# A nanobody against cytidine deaminase

The target is cytidine deaminase from the Terrabacteria group: MILSSEKHEFLIQAAKVAAESAYAPYSNYFVGAAILTESGEIFTGCNIENRVLGGSICAERTAIVKAVSEGHRKFQAIAVHCKNNEGWPCGVCRQFIAEFGLETQIIVESDNKKLVVKKISELLPEKPVGVTT

The starting nanobody, numbered sequentially along its chain: EVQLVESGGGLVQAGESLRLSCAASGSISNIYLSGWYRQPPGKQREGVAAILNRNQKGYAESVKGRFAISKANAKNTVYLQMNSLRPEDTAVYYCKVWTPDDSYWGQGTQVTVSS

The predicted pose of the binder on its target:
């Protein structure tokens, strides 16, 4: 599904606002995310760090768990914003996003203030898939 | 049709305050994000503040601690309280709102801060 440029801009602006709520006292990397469901609903999230860093939750997962807890399983796009950096998801978050579909678009603002859109499938390493055709 | 009307601009002295309002005329539903932008003389339009439908707020670094965004859902109106104004805050201020299907710009209101 091809989203309009207005929806891309909306999602990235929502992610920017969500990043203001981030709890990141250990890294100072403030990340926000906004996810658009197939039904057109929007959920936002921010990263939440823990003193035990393995207990931290990324912005993307925060948004996804909110949406899934409301019964959503299919997503059109997720925008990710990291203050002072490009906000590409980390490997754990990429796998988490990919669990719900390989066609989900990832929207990030580049250093040039230009929106970059890629499918989650484009951000995964090549790996075997146990598929019988 | 959705029509946004900004008000509250004007000429003030440095250190004074202004409150901008942006009211959506007509029947609009499902505003998810509202924001204020400004265009200083001879410069590109830049973001100032934004507010989500659940009241999460974000600000440009240059205005943090001085400006406050808020909204009144019953009036379909977004506000920008601008305190401790400086000459560099001089600009045309625009509101913008996003719905699930589209976005809408106001026509702008001039804010001029004299030293």
């Amino acid at each position: 599904m091809i989203l309009s440029s207005e929806k891309h801009e909306f999602l990235i602006q929502a992610a920017k606002v969500a990043a203001e709520s981030a709890y990141a006292p250990y890294s100072n990397y403030f990340v926000g995310a906004a996810i658009l469901t197939e039904s057109g609903e929007i959920f936002t999230g921010c990263n939440i760090e823990n003193r035990v860093l393995g207990g931290s939750i990324c912005a993307e997962r925060t948004a996804i768990v909110k949406a899934v807890s409301e019964g959503h399983r299919k997503f059109q796009a997720i925008a990710v914003h990291c203050k002072n950096n490009e906000g590409w998801p980390c490997g754990v978050c990429r796998q988490f996003i990919a669990e719900f579909g390989l066609e989900t678009q990832i929207i990030v603002e580049s250093d040039n203030k230009k929106l970059v859109v890629k499918k989650i499938s484009e951000l995964l390493p090549e790996k075997p898939v146990g598929v019988t055709t | 049709e959705v029509q946004l009307v900004e008000s509250g601009g004007g000429l003030v002295q440095a250190g004074e305050s202004l409150r901008l309002s942006c009211a959506a005329s007509g029947s609009i539903s499902n505003i998810y994000l509202s924001g204020w932008y400004r265009q200083p003389p001879g410069k590109q339009r830049e973001g100032v503040a934004a507010i989500l439908n659940r009241n999460q707020k974000g600000y440009a670094e240059s205005v943090k601690g001085r400006f406050a965004i808020s909204k009144a859902n019953a009036k379909n109106t977004v506000y920008l309280q601008m305190n401790s104004l400086r000459p560099e805050d001089t600009a045309v201020y625009y509101c913008k709102v996003w719905t699930p299907d589209d976005s809408y710009w106001g026509q702008g209101t001039q804010v001029t801060v004299s030293s």

All structures and binding effects here are computer predictions, not measurements.

## CDR2 and the target's helix

The first candidate has isoleucine in place of the binder's Gln56 and tyrosine in place of Lys96. For binding, the pair is predicted to be inconsequential. Both old side chains only graze the target, whereas Ile56 rests on its Val17 and Tyr96 on its Phe10. The binder's Tyr32 leaves Phe10, however, so gains and losses may cancel. The starting design remains the baseline.

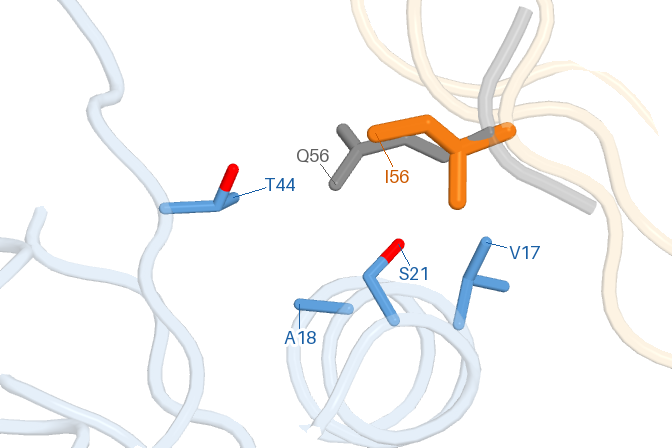
Isoleucine in place of Gln56 near the target's Val17, Ala18, Ser21 and Thr44, with the old side chain gray, the new one orange and the target blue. Throughout, dashed lines are the polar contacts of just the one model drawn; the description keeps to bonds found in a majority of the models.

Next come tryptophan in place of Ala50 and arginine in place of Asn53. Against the baseline, this candidate likely wins on predicted binding. Alanine hardly reaches the target's Val17, while the broad indole covers both Gln13 and Val17. Neither residue at 53 makes a lasting contact, so tryptophan is the more plausible cause. Both mutations enter the baseline.

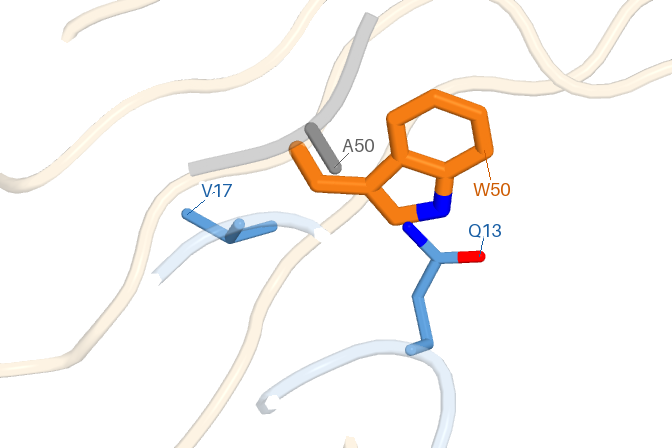
Tryptophan in place of Ala50, with the target's Gln13 and Val17.

## The loops around the target's Phe10

With phenylalanine in place of Tyr32 and threonine in place of Leu33, predicted affinity would seem to be far lower. In the baseline, Tyr32 lies against the target's Phe10 and Ile42, and Leu33 against Phe10 and Gln13. The candidate cannot be placed reliably, so its contacts are unknown. Threonine may be too short and polar for this greasy patch.

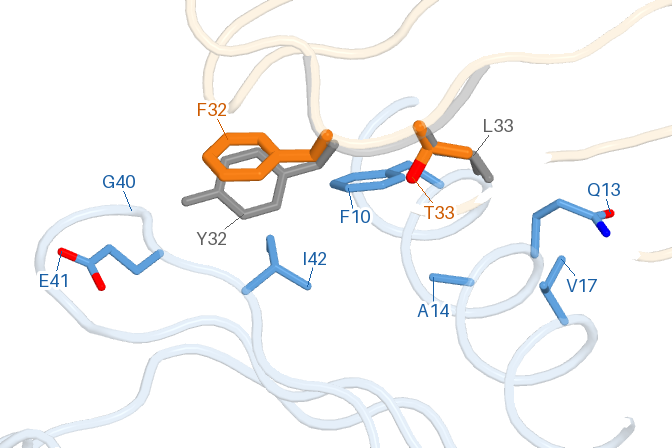
Phenylalanine in place of Tyr32 and threonine in place of Leu33, overlaid on the earlier pose near the target's Phe10, Gln13 and Ile42.

In CDR3, take leucine in place of Trp98, lysine in place of Pro100 and asparagine in place of Asp101. The model suggests that they strongly disfavor complex formation. Leu98 keeps tryptophan's contact with the target's Phe10 and adds Lys7 and Ile42. Lys100 keeps the backbone hydrogen bond to Lys7, which residue 101 still only brushes. These contacts do not explain the drop, though the binder's Tyr32 loses Phe10 and its Trp50 loses Val17.

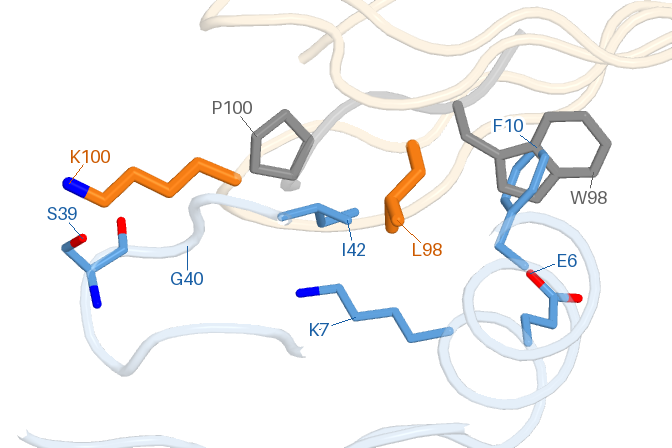
Leucine in place of Trp98 and lysine in place of Pro100, with the target's Lys7, Phe10, Gly40 and Ile42.

What tyrosine in place of Leu52, leucine in place of Pro100 and methionine in place of Ser103 do to predicted binding is weaken it greatly. In the baseline, Leu52 sits on the target's Ala14 and Val17, while Pro100's backbone and Ser103 hydrogen-bond to the target's Lys7 and Glu6, respectively. No dependable arrangement emerges for the candidate. Tyrosine may crowd the helix, but any of the three could be responsible.

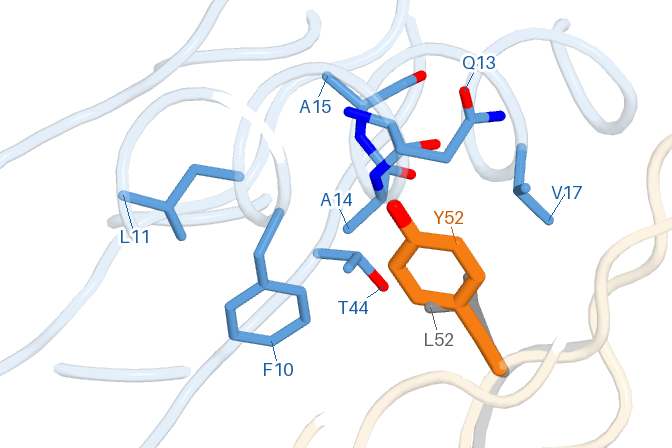
Tyrosine in place of Leu52, overlaid on the earlier pose near the target's Ala14, Val17 and Thr44.

Relative to the baseline, a candidate with phenylalanine in place of Tyr32, aspartate in place of Gly58 and threonine in place of Pro100 probably binds worse in the model. Residues 32 and 100 keep their contacts. Where glycine scarcely met the target, Asp58 presses against its Val17 and Glu20. The neighboring negative charges may repel, and the binder's Trp50 also loses Val17.

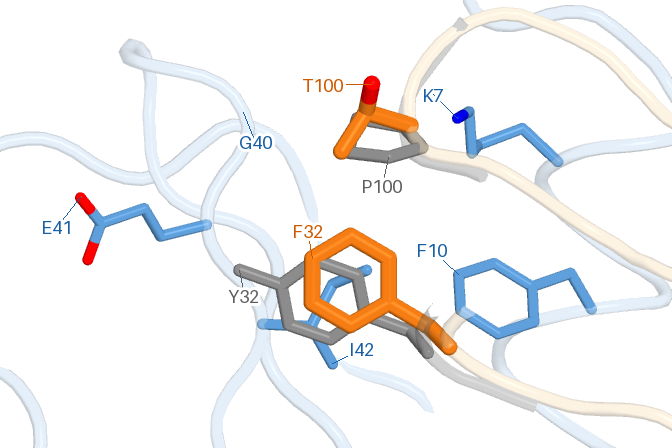
Phenylalanine in place of Tyr32 and threonine in place of Pro100, with the target's Lys7, Phe10 and Ile42.

Now combine phenylalanine in place of Tyr32, asparagine in place of Leu52 and histidine in place of Pro100. For binding, this is predicted to be very harmful. The candidate's position on the target is uncertain. Asparagine would bring a polar amide to the target's nonpolar Ala14 and Val17, but a recurring feature is the loss of Pro100, whose ring may hold CDR3 in shape.

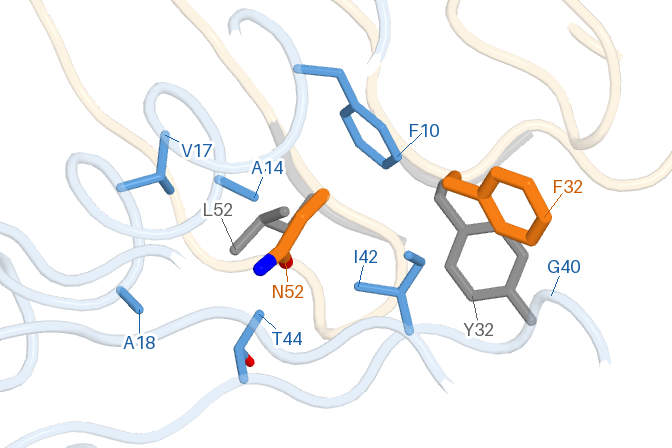
Phenylalanine in place of Tyr32 and asparagine in place of Leu52, overlaid on the earlier pose near the target's Phe10, Ala14, Val17 and Ile42.

Against the baseline, a candidate with tyrosine in place of Leu33 and asparagine in place of Gly58 likely loses heavily on predicted binding. No trustworthy complex is found. Leucine fits against the target's Phe10 and Gln13, where a rigid ring may lack room. A side chain at 58, beside the target's Val17 and Glu20, could also interfere.

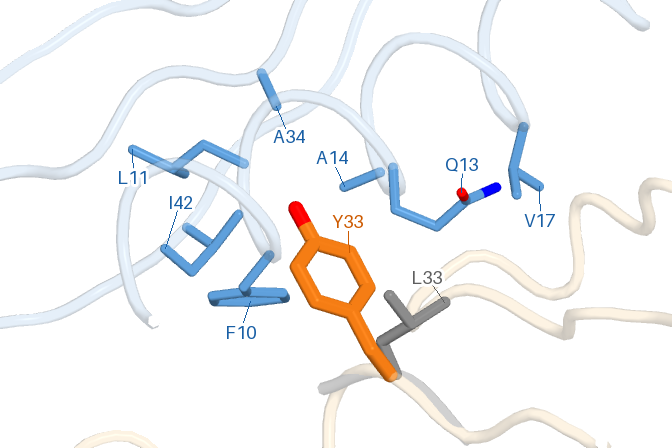
Tyrosine in place of Leu33, overlaid on the earlier pose near the target's Phe10, Gln13 and Ala14.

## The target's strand and the neighboring helix

It would seem that histidine in place of Tyr32, valine in place of Leu33 and threonine in place of Ser103 leave predicted affinity lower. His32 gives up the target's Phe10, keeps Ile42 and hydrogen-bonds to Glu41. The shorter Val33 holds Phe10 but loses Gln13, and Thr103 exchanges serine's hydrogen bond with Glu6 for contact with Phe10. These losses may outweigh the new bond.

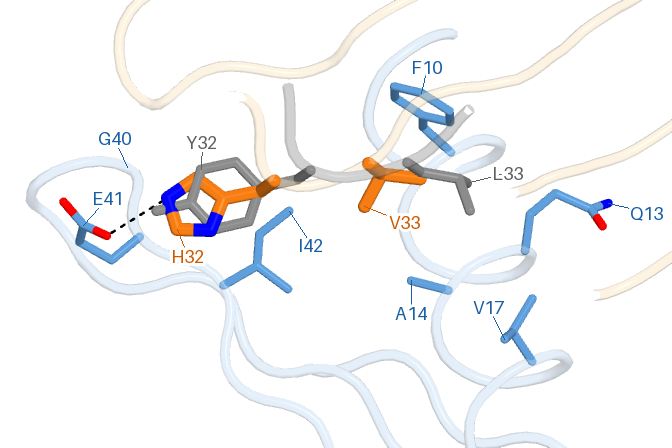
Histidine in place of Tyr32 and valine in place of Leu33, with the target's Phe10, Gln13, Glu41 and Ile42.

Glutamine in place of Trp50, together with aspartate in place of Lys57, is expected to disfavor complex formation strongly. Gln50 hydrogen-bonds to the target's Gln13 but no longer covers Val17, suggesting that a polar bond is a poor substitute for the indole's breadth. Residue 57 only skims the target, although its reversed charge near the target's Glu20 may contribute.

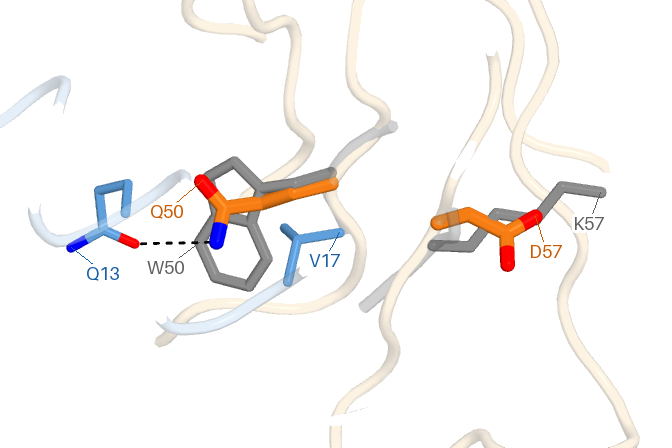
Glutamine in place of Trp50 and aspartate in place of Lys57, with the target's Gln13 and Val17.

What glutamine in place of Tyr32 and leucine in place of Ser103 do to predicted binding is strengthen it. Gln32 leaves the target's Phe10, lies along Glu41 and Ile42, and hydrogen-bonds to the backbone of Ile42, a natural partner for an amide. Leu103 trades serine's hydrogen bond for packing across the target's Glu6, Lys7 and Phe10.

The binder also shifts: Leu33 reaches the target's Ala14, Trp50 moves from Val17 to Phe10, and Arg53 forms a salt bridge with Glu41. The credit cannot be divided between the mutations, and both join the baseline.

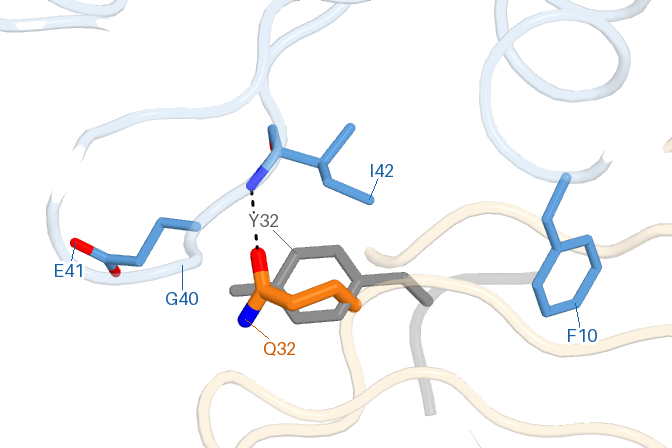
Glutamine in place of Tyr32, with the target's Phe10, Gly40, Glu41 and Ile42.

Relative to this baseline, a candidate with valine in place of Leu33 and isoleucine in place of Leu52 probably binds worse in the model. Ile52 preserves leucine's contacts with the target's Ala14, Val17 and Thr44, but Val33 falls short of Ala14, pointing to reach at 33 as a possible cause. The binder's Gln56 also swaps its hydrogen bonds with Val17 and Ser21 for one with Thr44.

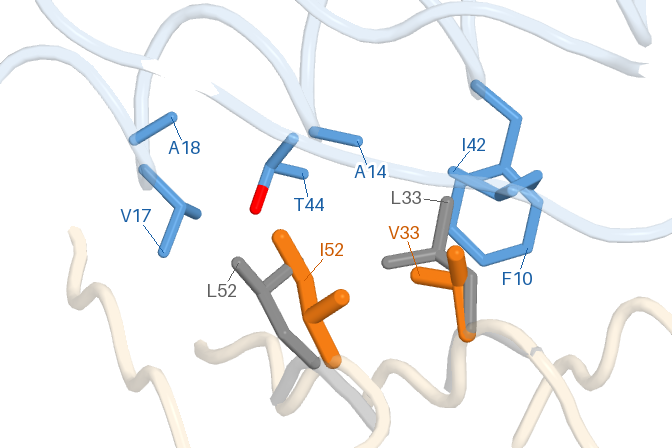
Isoleucine in place of Leu52 and valine in place of Leu33, with the target's Phe10, Ala14, Val17 and Thr44.

For binding, threonine in place of Leu52 with leucine in place of Arg53 is predicted to make little difference. Thr52 retains only a glancing contact with the target's Val17, and Leu53 loses the salt bridge to Glu41. A new bridge from the binder's Lys96 to the target's Glu6 may compensate, or the lost contacts may be dispensable. The baseline stands.

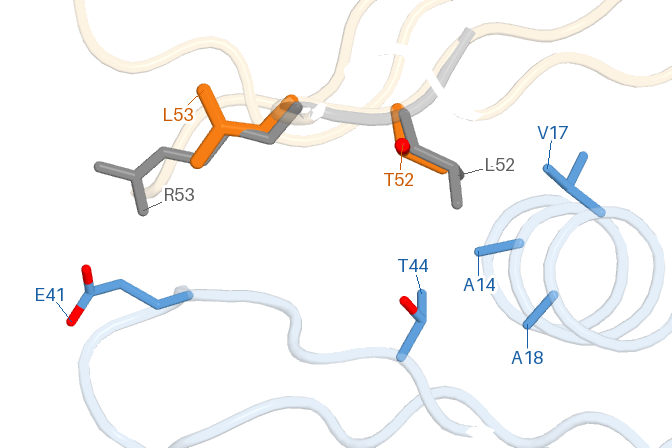
Threonine in place of Leu52 and leucine in place of Arg53, with the target's Ala14, Val17, Glu41 and Thr44.

## The rim and center of the interface

Against the baseline, a candidate with alanine in place of Ser34, threonine in place of Lys57 and aspartate in place of Thr99 likely wins on predicted binding. Before and after, these positions only graze the target's Phe10, Val17 and Gly40, respectively, so the effect may be indirect. The binder's Arg53 moves from Glu41 to Phe43, and its Lys96 pairs with Glu6. That bridge also appears in the previous two candidates, so it alone cannot explain the gain. All three mutations are carried forward.

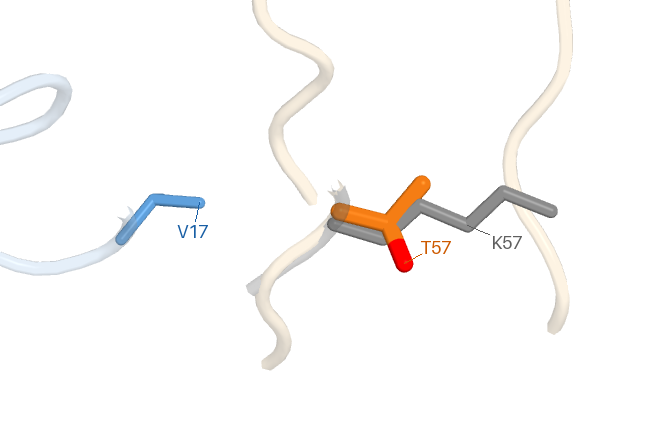
Threonine in place of Lys57, with the target's Val17.

It would seem that valine in place of Gly35, tyrosine in place of Lys96 and tyrosine in place of Asp99 leave predicted affinity lower. Val35 gains contact with the target's Phe10, and residue 99 stays peripheral. Tyr96 keeps Phe10 but forfeits lysine's salt bridges to Glu6 and Glu9. Lys96 has no such bridges in the starting design, which may explain why the same mutation is tolerated in the first candidate.

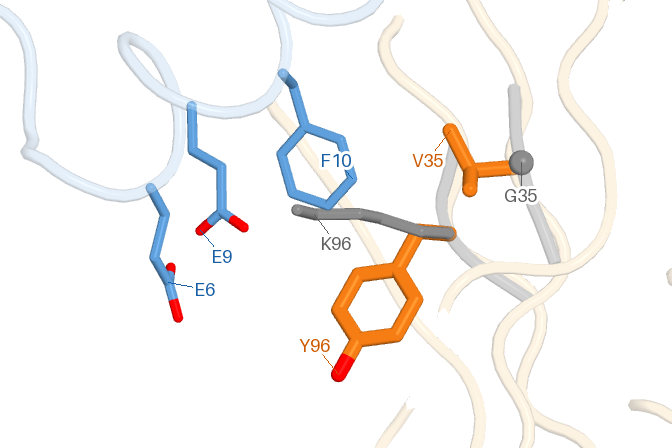
Tyrosine in place of Lys96 and valine in place of Gly35, with the target's Glu6, Glu9 and Phe10.

Tryptophan in place of Leu33, paired with serine in place of Trp50, is expected to disfavor complex formation severely. The model finds no convincing fit. Tryptophan may overfill leucine's space among the target's Phe10, Ala14 and Ile42, while serine is probably too small to cover Phe10 and Gln13.

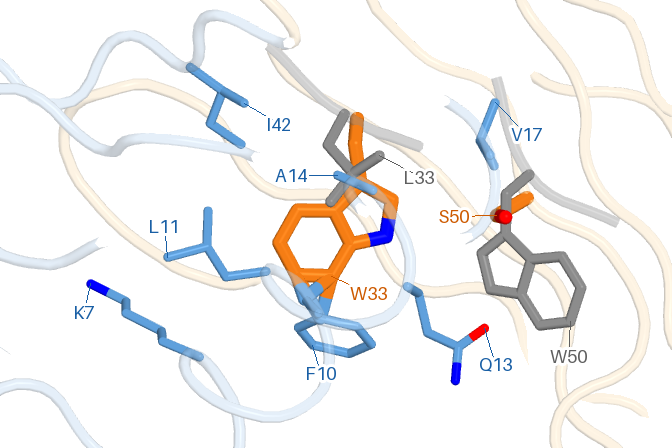
Tryptophan in place of Leu33 and serine in place of Trp50, overlaid on the earlier pose near the target's Phe10, Gln13, Ala14 and Ile42.

## The interface as a whole

The best design carries Gln32, Ala34, Trp50, Arg53, Thr57, Asp99 and Leu103. Its interface is confidently modelled, and its predicted binding is far better than that of the starting nanobody.

Its sequence: EVQLVESGGGLVQAGESLRLSCAASGSISNIQLAGWYRQPPGKQREGVAWILRRNQTGYAESVKGRFAISKANAKNTVYLQMNSLRPEDTAVYYCKVWDPDDLYWGQGTQVTVSS

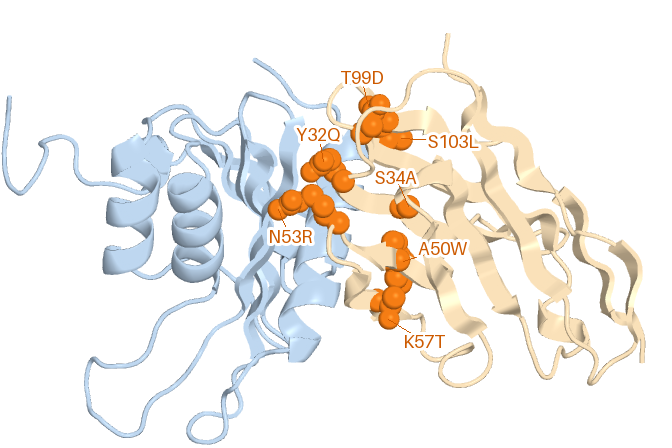
The final complex, with the target pale blue, the binder pale orange and the side chains that differ from the start as orange spheres.

The predictions favor surrounding the target's Phe10 with hydrophobic side chains: leucine at binder positions 33 and 103, and tryptophan at 50 and 98, supported by Tyr37. Around this core, they favor glutamine at 32 for the backbone of the target's Ile42, and lysine at 96 for its Glu6 and Glu9. Binder Leu52 covers the target's Ala14 and Val17, although threonine is tolerated there alongside leucine at 53.

The predictions argue against shrinking Trp50, making residue 33 shorter or aromatic, replacing Pro100 or Gly58, and placing acidic groups near the target's Glu20. Every candidate changes several residues at once, so each of these preferences remains an inference.